The target is a DUF1330 domain-containing protein from Pseudomonadota.

Target sequence: MPAYMVAEVEFIPGPALDHYRALAGAAIAAHGGTFLVRGQEKTVTEGEHRFRRVIIVAFPSLDAAERWYRSAEYAEALRASGKAMHRTLYLVDGVPP

Starting nanobody, numbered sequentially along the chain: DVQLVESGGGLVQPGGSLRLSCAYSGSTYGIFLMDWYRQAPGKERELVAGIIDIGSKYADSTNYADSVKGRFTISRDSAKNTVYLQMNSLKPEDTAVYYCNALLRVSGRDYDYWGQGTQVTVSS

Folding the sequences together gives this model.
């Protein structure tokens, strides 16, 4: 059953963001993640939204997404993330196939 | 605010062992990563070990600098709000002030907190 990482972000341009992107991309790939949305600006149709950009990554399962977030491969990116962006991030199960 | 208090440092001979403790308290909601760093005289502060998702129902996720893999173990006791660094097979190169660090994400913003450090000296 697929699962999704959804992050709403505001990027902070600079070396920390470059560092984050390289490490996060590798970590996501290592855990079977596939980008569905790669930081494109959202079109706000309703409501108030703090962050303009969205990242969505599909994982083979919620367990895979949780393992990715806690992984050694992602840890360095996670440490850099506060200087790279402001964000909220959550994991959610998809519907059954 | 988060308060971090390190303890357990001291003088030890090469090949010896020490266990560092980092007690954390205060507004700890949102902590997603706790790390040990060290800083030797004349050098930059460097990552030693980290533990992710403190408070998670899943097994602890740990990571280590290459220089300490196999010798150091990070662990936690969530009931005591304490993170440990077990340091075995200590070498003179491990001499440094060791710092505990906590990263929190609250409402999209990151905060980091540091302890005051504890000295580890490995000398014959």
């Amino acid at each position: 059953m697929p699962a999704y990482m959804v992050a709403e972000v505001e990027f902070i341009p600079g070396p920390a963001l470059d560092h984050y992107r390289a490490l996060a991309g590798a970590a996501i790939a290592a855990h079977g993640g596939t980008f569905l949305v790669r930081g494109q600006e959202k079109t706000v149709t309703e409501g108030e939204h703090r962050f303009r950009r969205v990242i969505i990554v599909a994982f083979p399962s919620l367990d895979a997404a949780e393992r990715w977030y806690r992984s050694a491969e992602y840890a360095e990116a996670l440490r850099a993330s506060g200087k790279a962006m402001h964000r909220t991030l959550y994991l959610v199960d998809g519907v059954p196939p | 605010d988060v308060q971090l208090v390190e303890s357990g440092g001291g003088l030890v001979q090469p090949g010896g062992s020490l266990r560092l403790s980092c007690a954390y308290s205060g507004s700890t909601y949102g902590i997603f990563l706790m790390d040990w760093y060290r800083q030797a005289p004349g050098k930059e502060r460097e990552l030693v070990a980290g533990i992710i998702d403190i408070g998670s129902k899943y097994a602890d996720s740990t990571n280590y600098a290459d220089s300490v893999k196999g010798r150091f173990t990070i662990s936690r006791d969530s009931a005591k709000n304490t993170v440990y660094l077990q340091m075995n097979s200590l070498k003179p190169e491990d001499t440094a002030v060791y710092y505990c660090n906590a990263l929190l994400r609250v409402s999209g913003r990151d905060y980091d907190y540091w302890g005051q450090g504890t000295q580890v000296t490995v000398s014959s």

All structures and effects on binding here are computed predictions, not measurements.

## Trial 1

The binder changes are Gly50 to Ala and Arg105 to Asp. Gly50 grazes target Arg79, while Arg105 hydrogen-bonds to target Ser81 and lies against Arg87 despite their shared charge. Predicted binding is severely impaired, so the starting design remains the incumbent. The variant has no reliable pose, but Asp may be too short to replace Arg105, or Ala may crowd position 50.

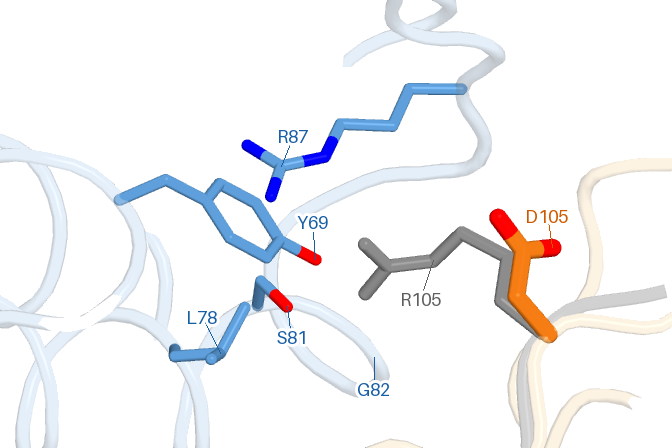
Arg105 to Asp, overlaid on the incumbent's pose near target Ser81 and Arg87, with the old side chain gray, the new one orange and target residues blue. Each close-up shows one of several predicted models, with close polar atoms joined by dashes; the text follows the consensus of the predictions, so the two can differ.

## Trial 2

Asp35 to Tyr replaces a salt bridge partner of target Arg79, and Arg109 to Trp alters a residue that brushes target His86. The binder is predicted to bind far less tightly. Its placement is uncertain, though losing the negative charge beside Arg79 is a plausible cause.

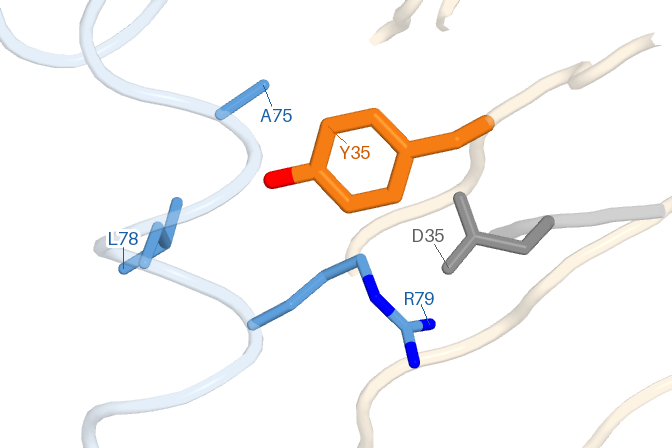
Asp35 to Tyr, with target Ala75, Leu78 and Arg79.

## Trial 3

Next come Ile52 to Thr and Asp110 to Arg. Ile52 rests on target Arg70 and Ala75, and Asp110 hydrogen-bonds to the target's Gly82 backbone. Modelled binding is weaker than the incumbent's, with no dependable pose. Thr offers less nonpolar surface, and Arg cannot accept a hydrogen bond as Asp does, so either could be responsible.

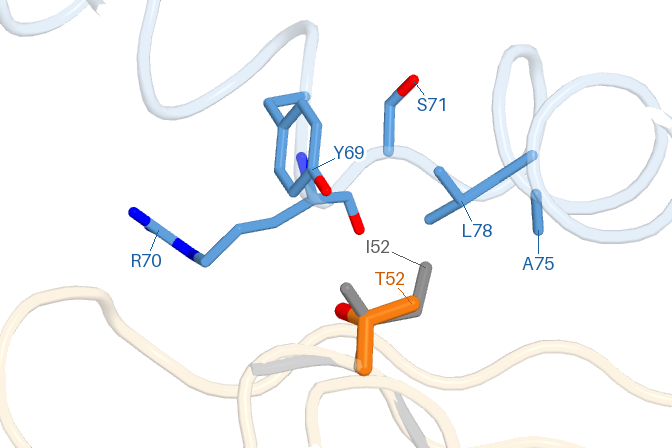
Ile52 to Thr, overlaid on the incumbent's pose near target Arg70 and Ala75.

## Trial 4

Leu33 to Gln and Leu103 to Trp replace leucines that both pack against target Arg79. The predicted effect is strongly unfavorable, and the new contacts cannot be resolved. Arginine has a hydrocarbon stem, which polar Gln may cover poorly and bulky Trp may crowd.

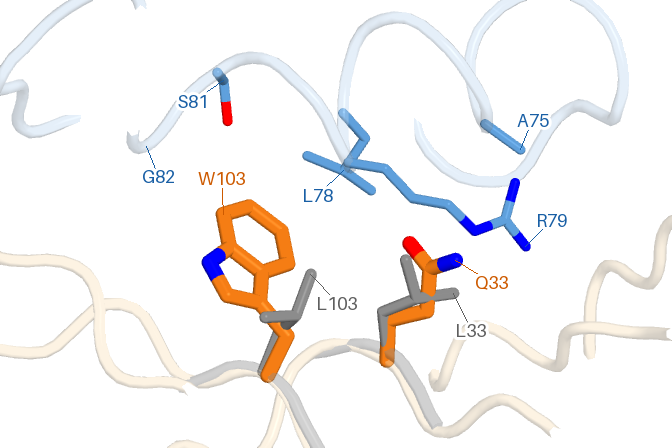
Leu103 to Trp and Leu33 to Gln, overlaid on the incumbent's pose around target Leu78 and Arg79.

## Trial 5

This trial combines Phe32 to Arg, Asp53 to Asn and Asp110 to Arg. The original residues contact target Leu78, Arg70 and Gly82, respectively. The variant is predicted to reduce affinity sharply and finds no convincing pose. Each change makes the binder more positive against an arginine-rich surface, and Phe32's hydrophobic contact is probably sacrificed too.

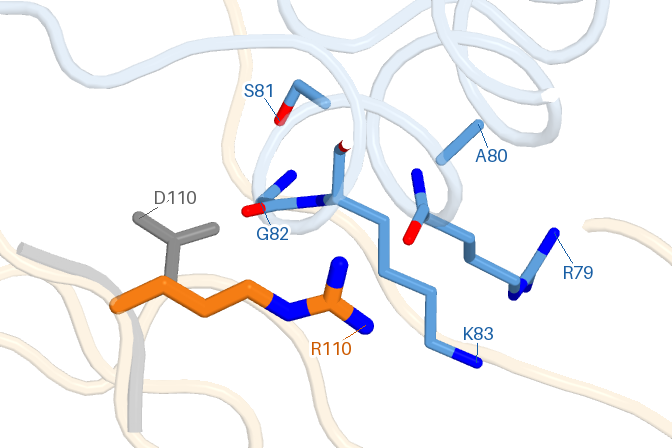
Asp110 to Arg, overlaid on the incumbent's pose near target Ser81, Gly82 and Lys83.

## Trial 6

Leu33 to Glu and Asp35 to Gln alter both a packing contact and the salt bridge with target Arg79. Computed binding is badly impaired. There is no trustworthy geometry to inspect, but moving the acid to position 33 apparently cannot replace the original arrangement.

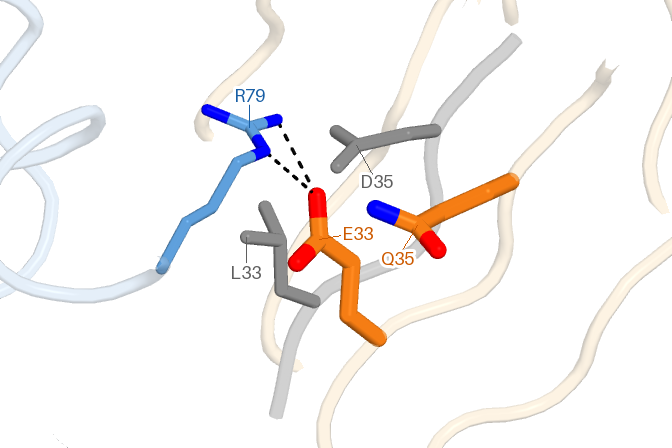
Leu33 to Glu and Asp35 to Gln, with target Arg79.

## Trial 7

Leu33 to Thr shortens a side chain touching target Arg79. It comes with Ser107 to Tyr, where the binder's backbone hydrogen-bonds to target Arg50. The binder is expected to bind less tightly, and its pose is unresolved. Reduced packing on Arg79 could explain this, although Tyr's bulk may contribute.

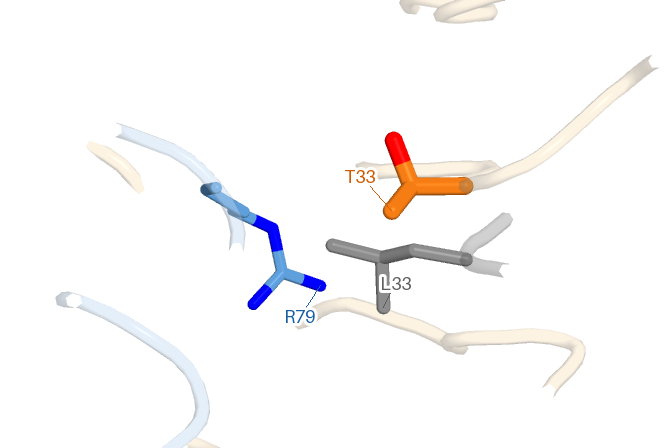
Leu33 to Thr, with target Arg79.

## Trial 8

Asp35 to Gln is paired with Ile52 to Arg. Asp35 forms the salt bridge to target Arg79, and Ile52 sits against target Arg70 and Ala75. Predicted binding is far weaker than the incumbent's. No pose is credible, but removing an acid near one arginine while adding positive charge near another looks electrostatically costly.

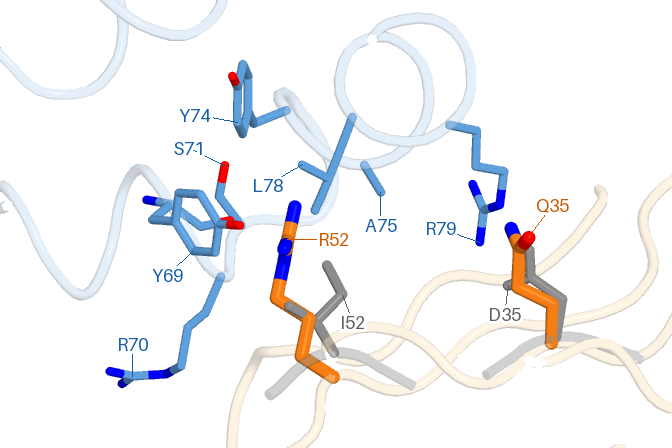
Ile52 to Arg and Asp35 to Gln, overlaid on the incumbent's pose near target Arg70, Ala75 and Arg79.

## Trial 9

The changes are Gly50 to Val, Ile52 to Pro and Arg109 to Phe. Gly50 and Arg109 lightly touch target Arg79 and His86, respectively, while Ile52 packs on target Arg70 and Ala75. The modelled effect is unfavorable, leaving the placement in doubt. Val and Pro both restrict the backbone and might distort the binder's CDR2 loop.

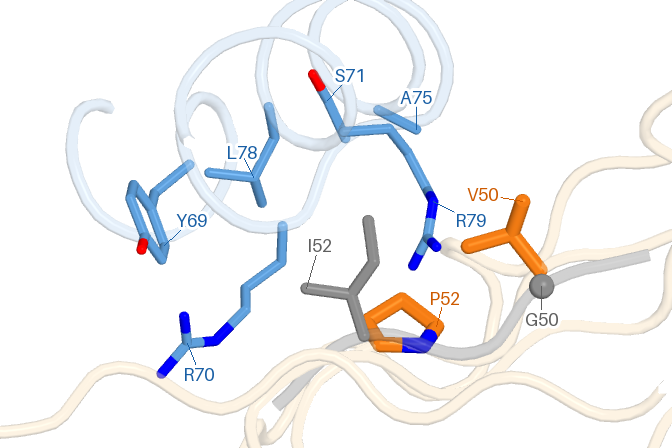
Ile52 to Pro and Gly50 to Val, with target Arg70, Ala75 and Arg79.

## Trial 10

Leu33 to Ile and Ser107 to Asn revisit the packing on target Arg79 and the backbone hydrogen bond to target Arg50. The variant is predicted to be roughly affinity-neutral, so the incumbent stays.

Ile33 still packs on Arg79, suggesting that a similarly sized hydrophobe suffices, while Asn107 only skims Arg50. Binder Arg105 gains a hydrogen bond to the target's Leu78 backbone, but both it and binder Gly108 lose their contacts with target Arg87. These shifts may roughly cancel.

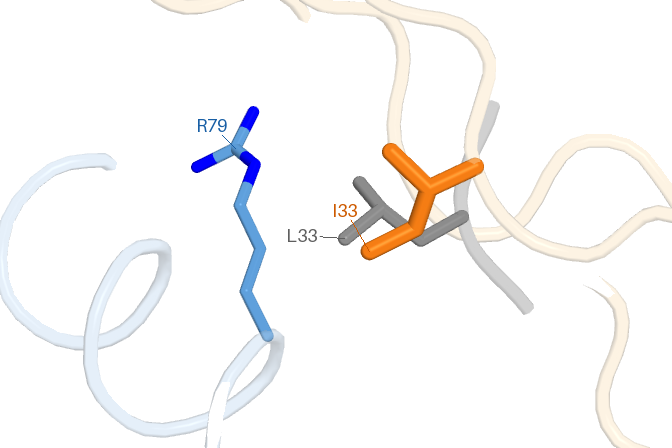
Leu33 to Ile, with target Arg79.

## Trial 11

Asp35 to Glu lengthens the acid paired with target Arg79, and Leu103 to Val shortens a side chain packed against it. Predicted binding is greatly impaired, with no settled pose. Keeping the charge is not enough here, perhaps because Glu misplaces it or Val falls short of the target.

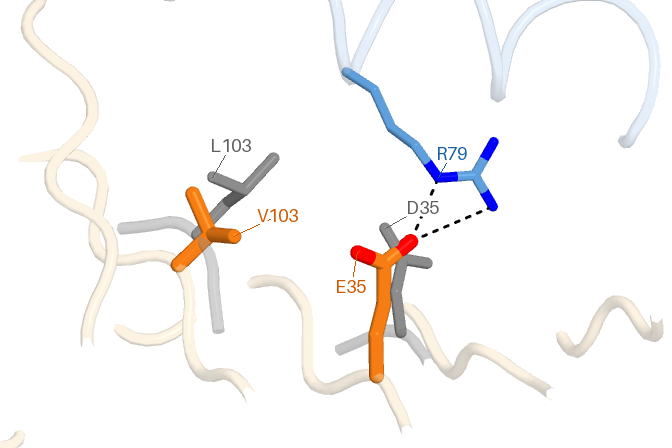
Asp35 to Glu and Leu103 to Val, with target Arg79.

## Trial 12

Ile54 to Gly alters a residue with no steady target contact, and Asp110 to Glu extends the acid bonded to the target's Gly82 backbone. The binder is predicted to bind more tightly, and this variant becomes the incumbent.

Glu110 keeps the Gly82 contacts and also hydrogen-bonds to target Ser81, while Gly54 grazes target Arg70. Binder Tyr58 gains packing on target Arg67, although binder Ser61, Arg105 and Ser107 each lose some contact. Glu's longer reach may help, as may Gly's flexibility, and the trial cannot separate them.

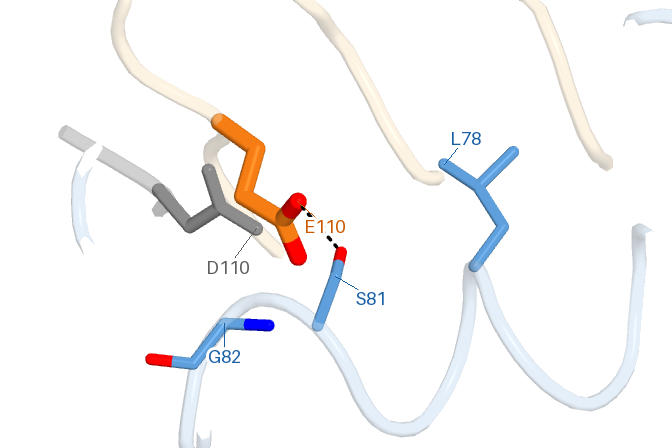
Asp110 to Glu, with target Leu78, Ser81 and Gly82.

## Trial 13

Here the changes are Lys57 to Gln and Arg105 to Glu. In the incumbent, Lys57 forms a salt bridge with target Glu66, and Arg105 hydrogen-bonds to target Tyr69 and Ser81, packs on Leu78 and sits near Arg87. Computed binding is much weaker than the incumbent's, and the pose is unreliable. Both acids tried at 105 accompany large losses, hinting that Arg's reach and hydrogen-bond donors outweigh repulsion from Arg87, though neither is tested alone.

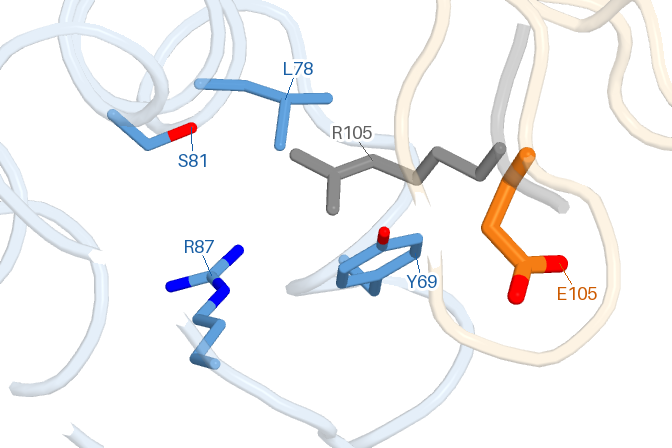
Arg105 to Glu, overlaid on the incumbent's pose among target Tyr69, Leu78, Ser81 and Arg87.

## Trial 14

Leu33 to Ala and Asp35 to Ser trim side chains engaging target Arg79, while Ser107 to Thr alters a marginal contact with target Arg50. The prediction is strongly unfavorable. No clear binding mode emerges, plausibly because Arg79 loses both hydrophobic cover and its charged partner.

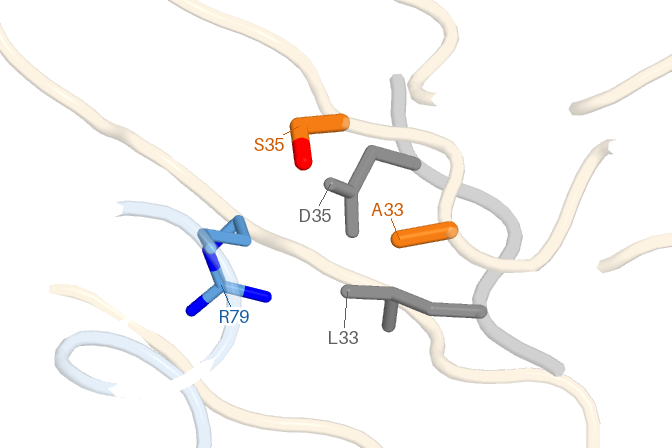
Leu33 to Ala and Asp35 to Ser, with target Arg79.

## Trial 15

Leu103 to Lys is combined with Arg109 to Tyr. Leu103 now packs on target Leu78, and Arg109 has no stable target contact. The variant is predicted to enhance affinity and becomes the incumbent.

Lys103 lies against target Arg79, presumably using its hydrocarbon stem, and Tyr109 packs on target Phe51 and His86. The contacts that binder Ser61, Arg105 and Ser107 lost in trial 12 return, while binder Lys57 and Tyr58 lose their polar bonds to target Glu66, and Tyr58 leaves Arg67. The new aromatic packing is a plausible benefit. Trp and Phe at 109 appear in losing variants, but their accompanying changes could have masked a gain.

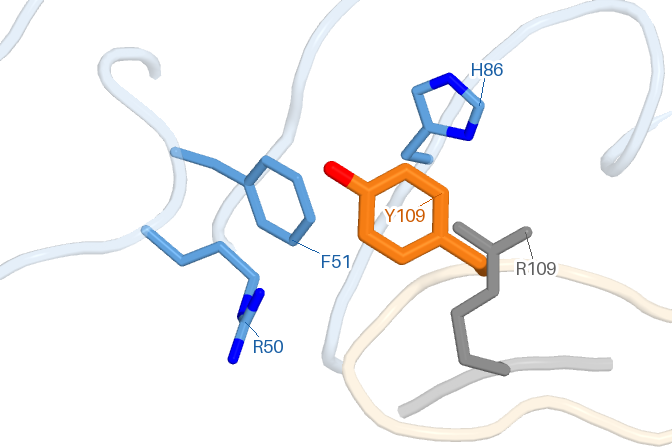
Arg109 to Tyr, with target Arg50, Phe51 and His86.

## Trial 16

The changes are Asp53 to Val, Leu104 to Lys and Ser107 to Arg. The backbones of Asp53 and Ser107 hydrogen-bond to target Arg70 and Arg50, respectively, while Leu104 makes no lasting contact. Predicted binding is improved, making this the new incumbent.

Val53 keeps the backbone bond, Lys104 stays off the target, and Arg107 puts like charge beside target Arg50. These contacts do not explain the gain. However, binder Ile52 gains packing on target Tyr69, Ala75 and Leu78, so the neighboring Val53 may help seat the loop.

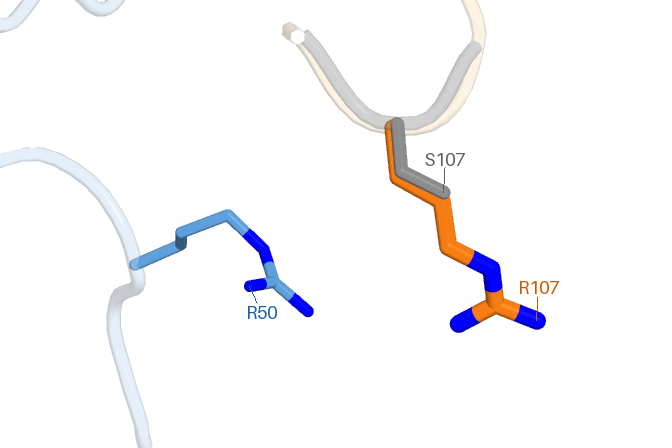
Ser107 to Arg, with target Arg50.

## What the target wants

The best design carries all the changes from trials 12, 15 and 16. It has a confidently modelled interface and is predicted to bind far better than the start.

Final sequence: DVQLVESGGGLVQPGGSLRLSCAYSGSTYGIFLMDWYRQAPGKERELVAGIIVGGSKYADSTNYADSVKGRFTISRDSAKNTVYLQMNSLKPEDTAVYYCNAKKRVRGYEYDYWGQGTQVTVSS

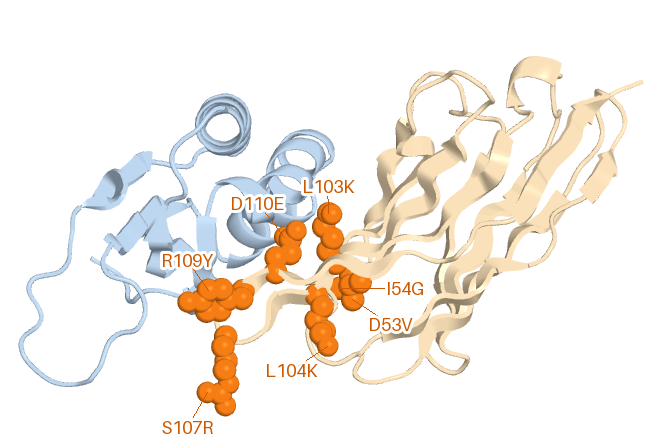
The final complex, with the target pale blue, the binder pale orange and side chains that differ from the start as orange spheres.

Because changes always come in groups, individual preferences are inferences. The predictions favor surrounding target Arg79 with the binder's Asp35 for charge, Leu or Ile at 33 and Leu47 for packing, Asn63 for hydrogen bonding, and Leu or Lys at 103. Nearby, they favor hydrophobic Phe32 and Ile52 against target Leu78, with Ile52 also covering Tyr69, Arg70 and Ala75.

In the binder's CDR3 loop, they favor Arg105 bonding to target Ser81, Gly108 pairing with the target's Arg87 backbone, Tyr109 against target Phe51 and His86, and an acid at 110 by target Gly82.

They argue against replacing binder Asp35, small or polar residues at 33, enlarging Gly50, Thr, Arg or Pro at 52, acids at 105 and Arg at 110. Positive charge is tolerated at 103, 104 and 107, so on this arginine-rich surface its placement seems to matter more than its total.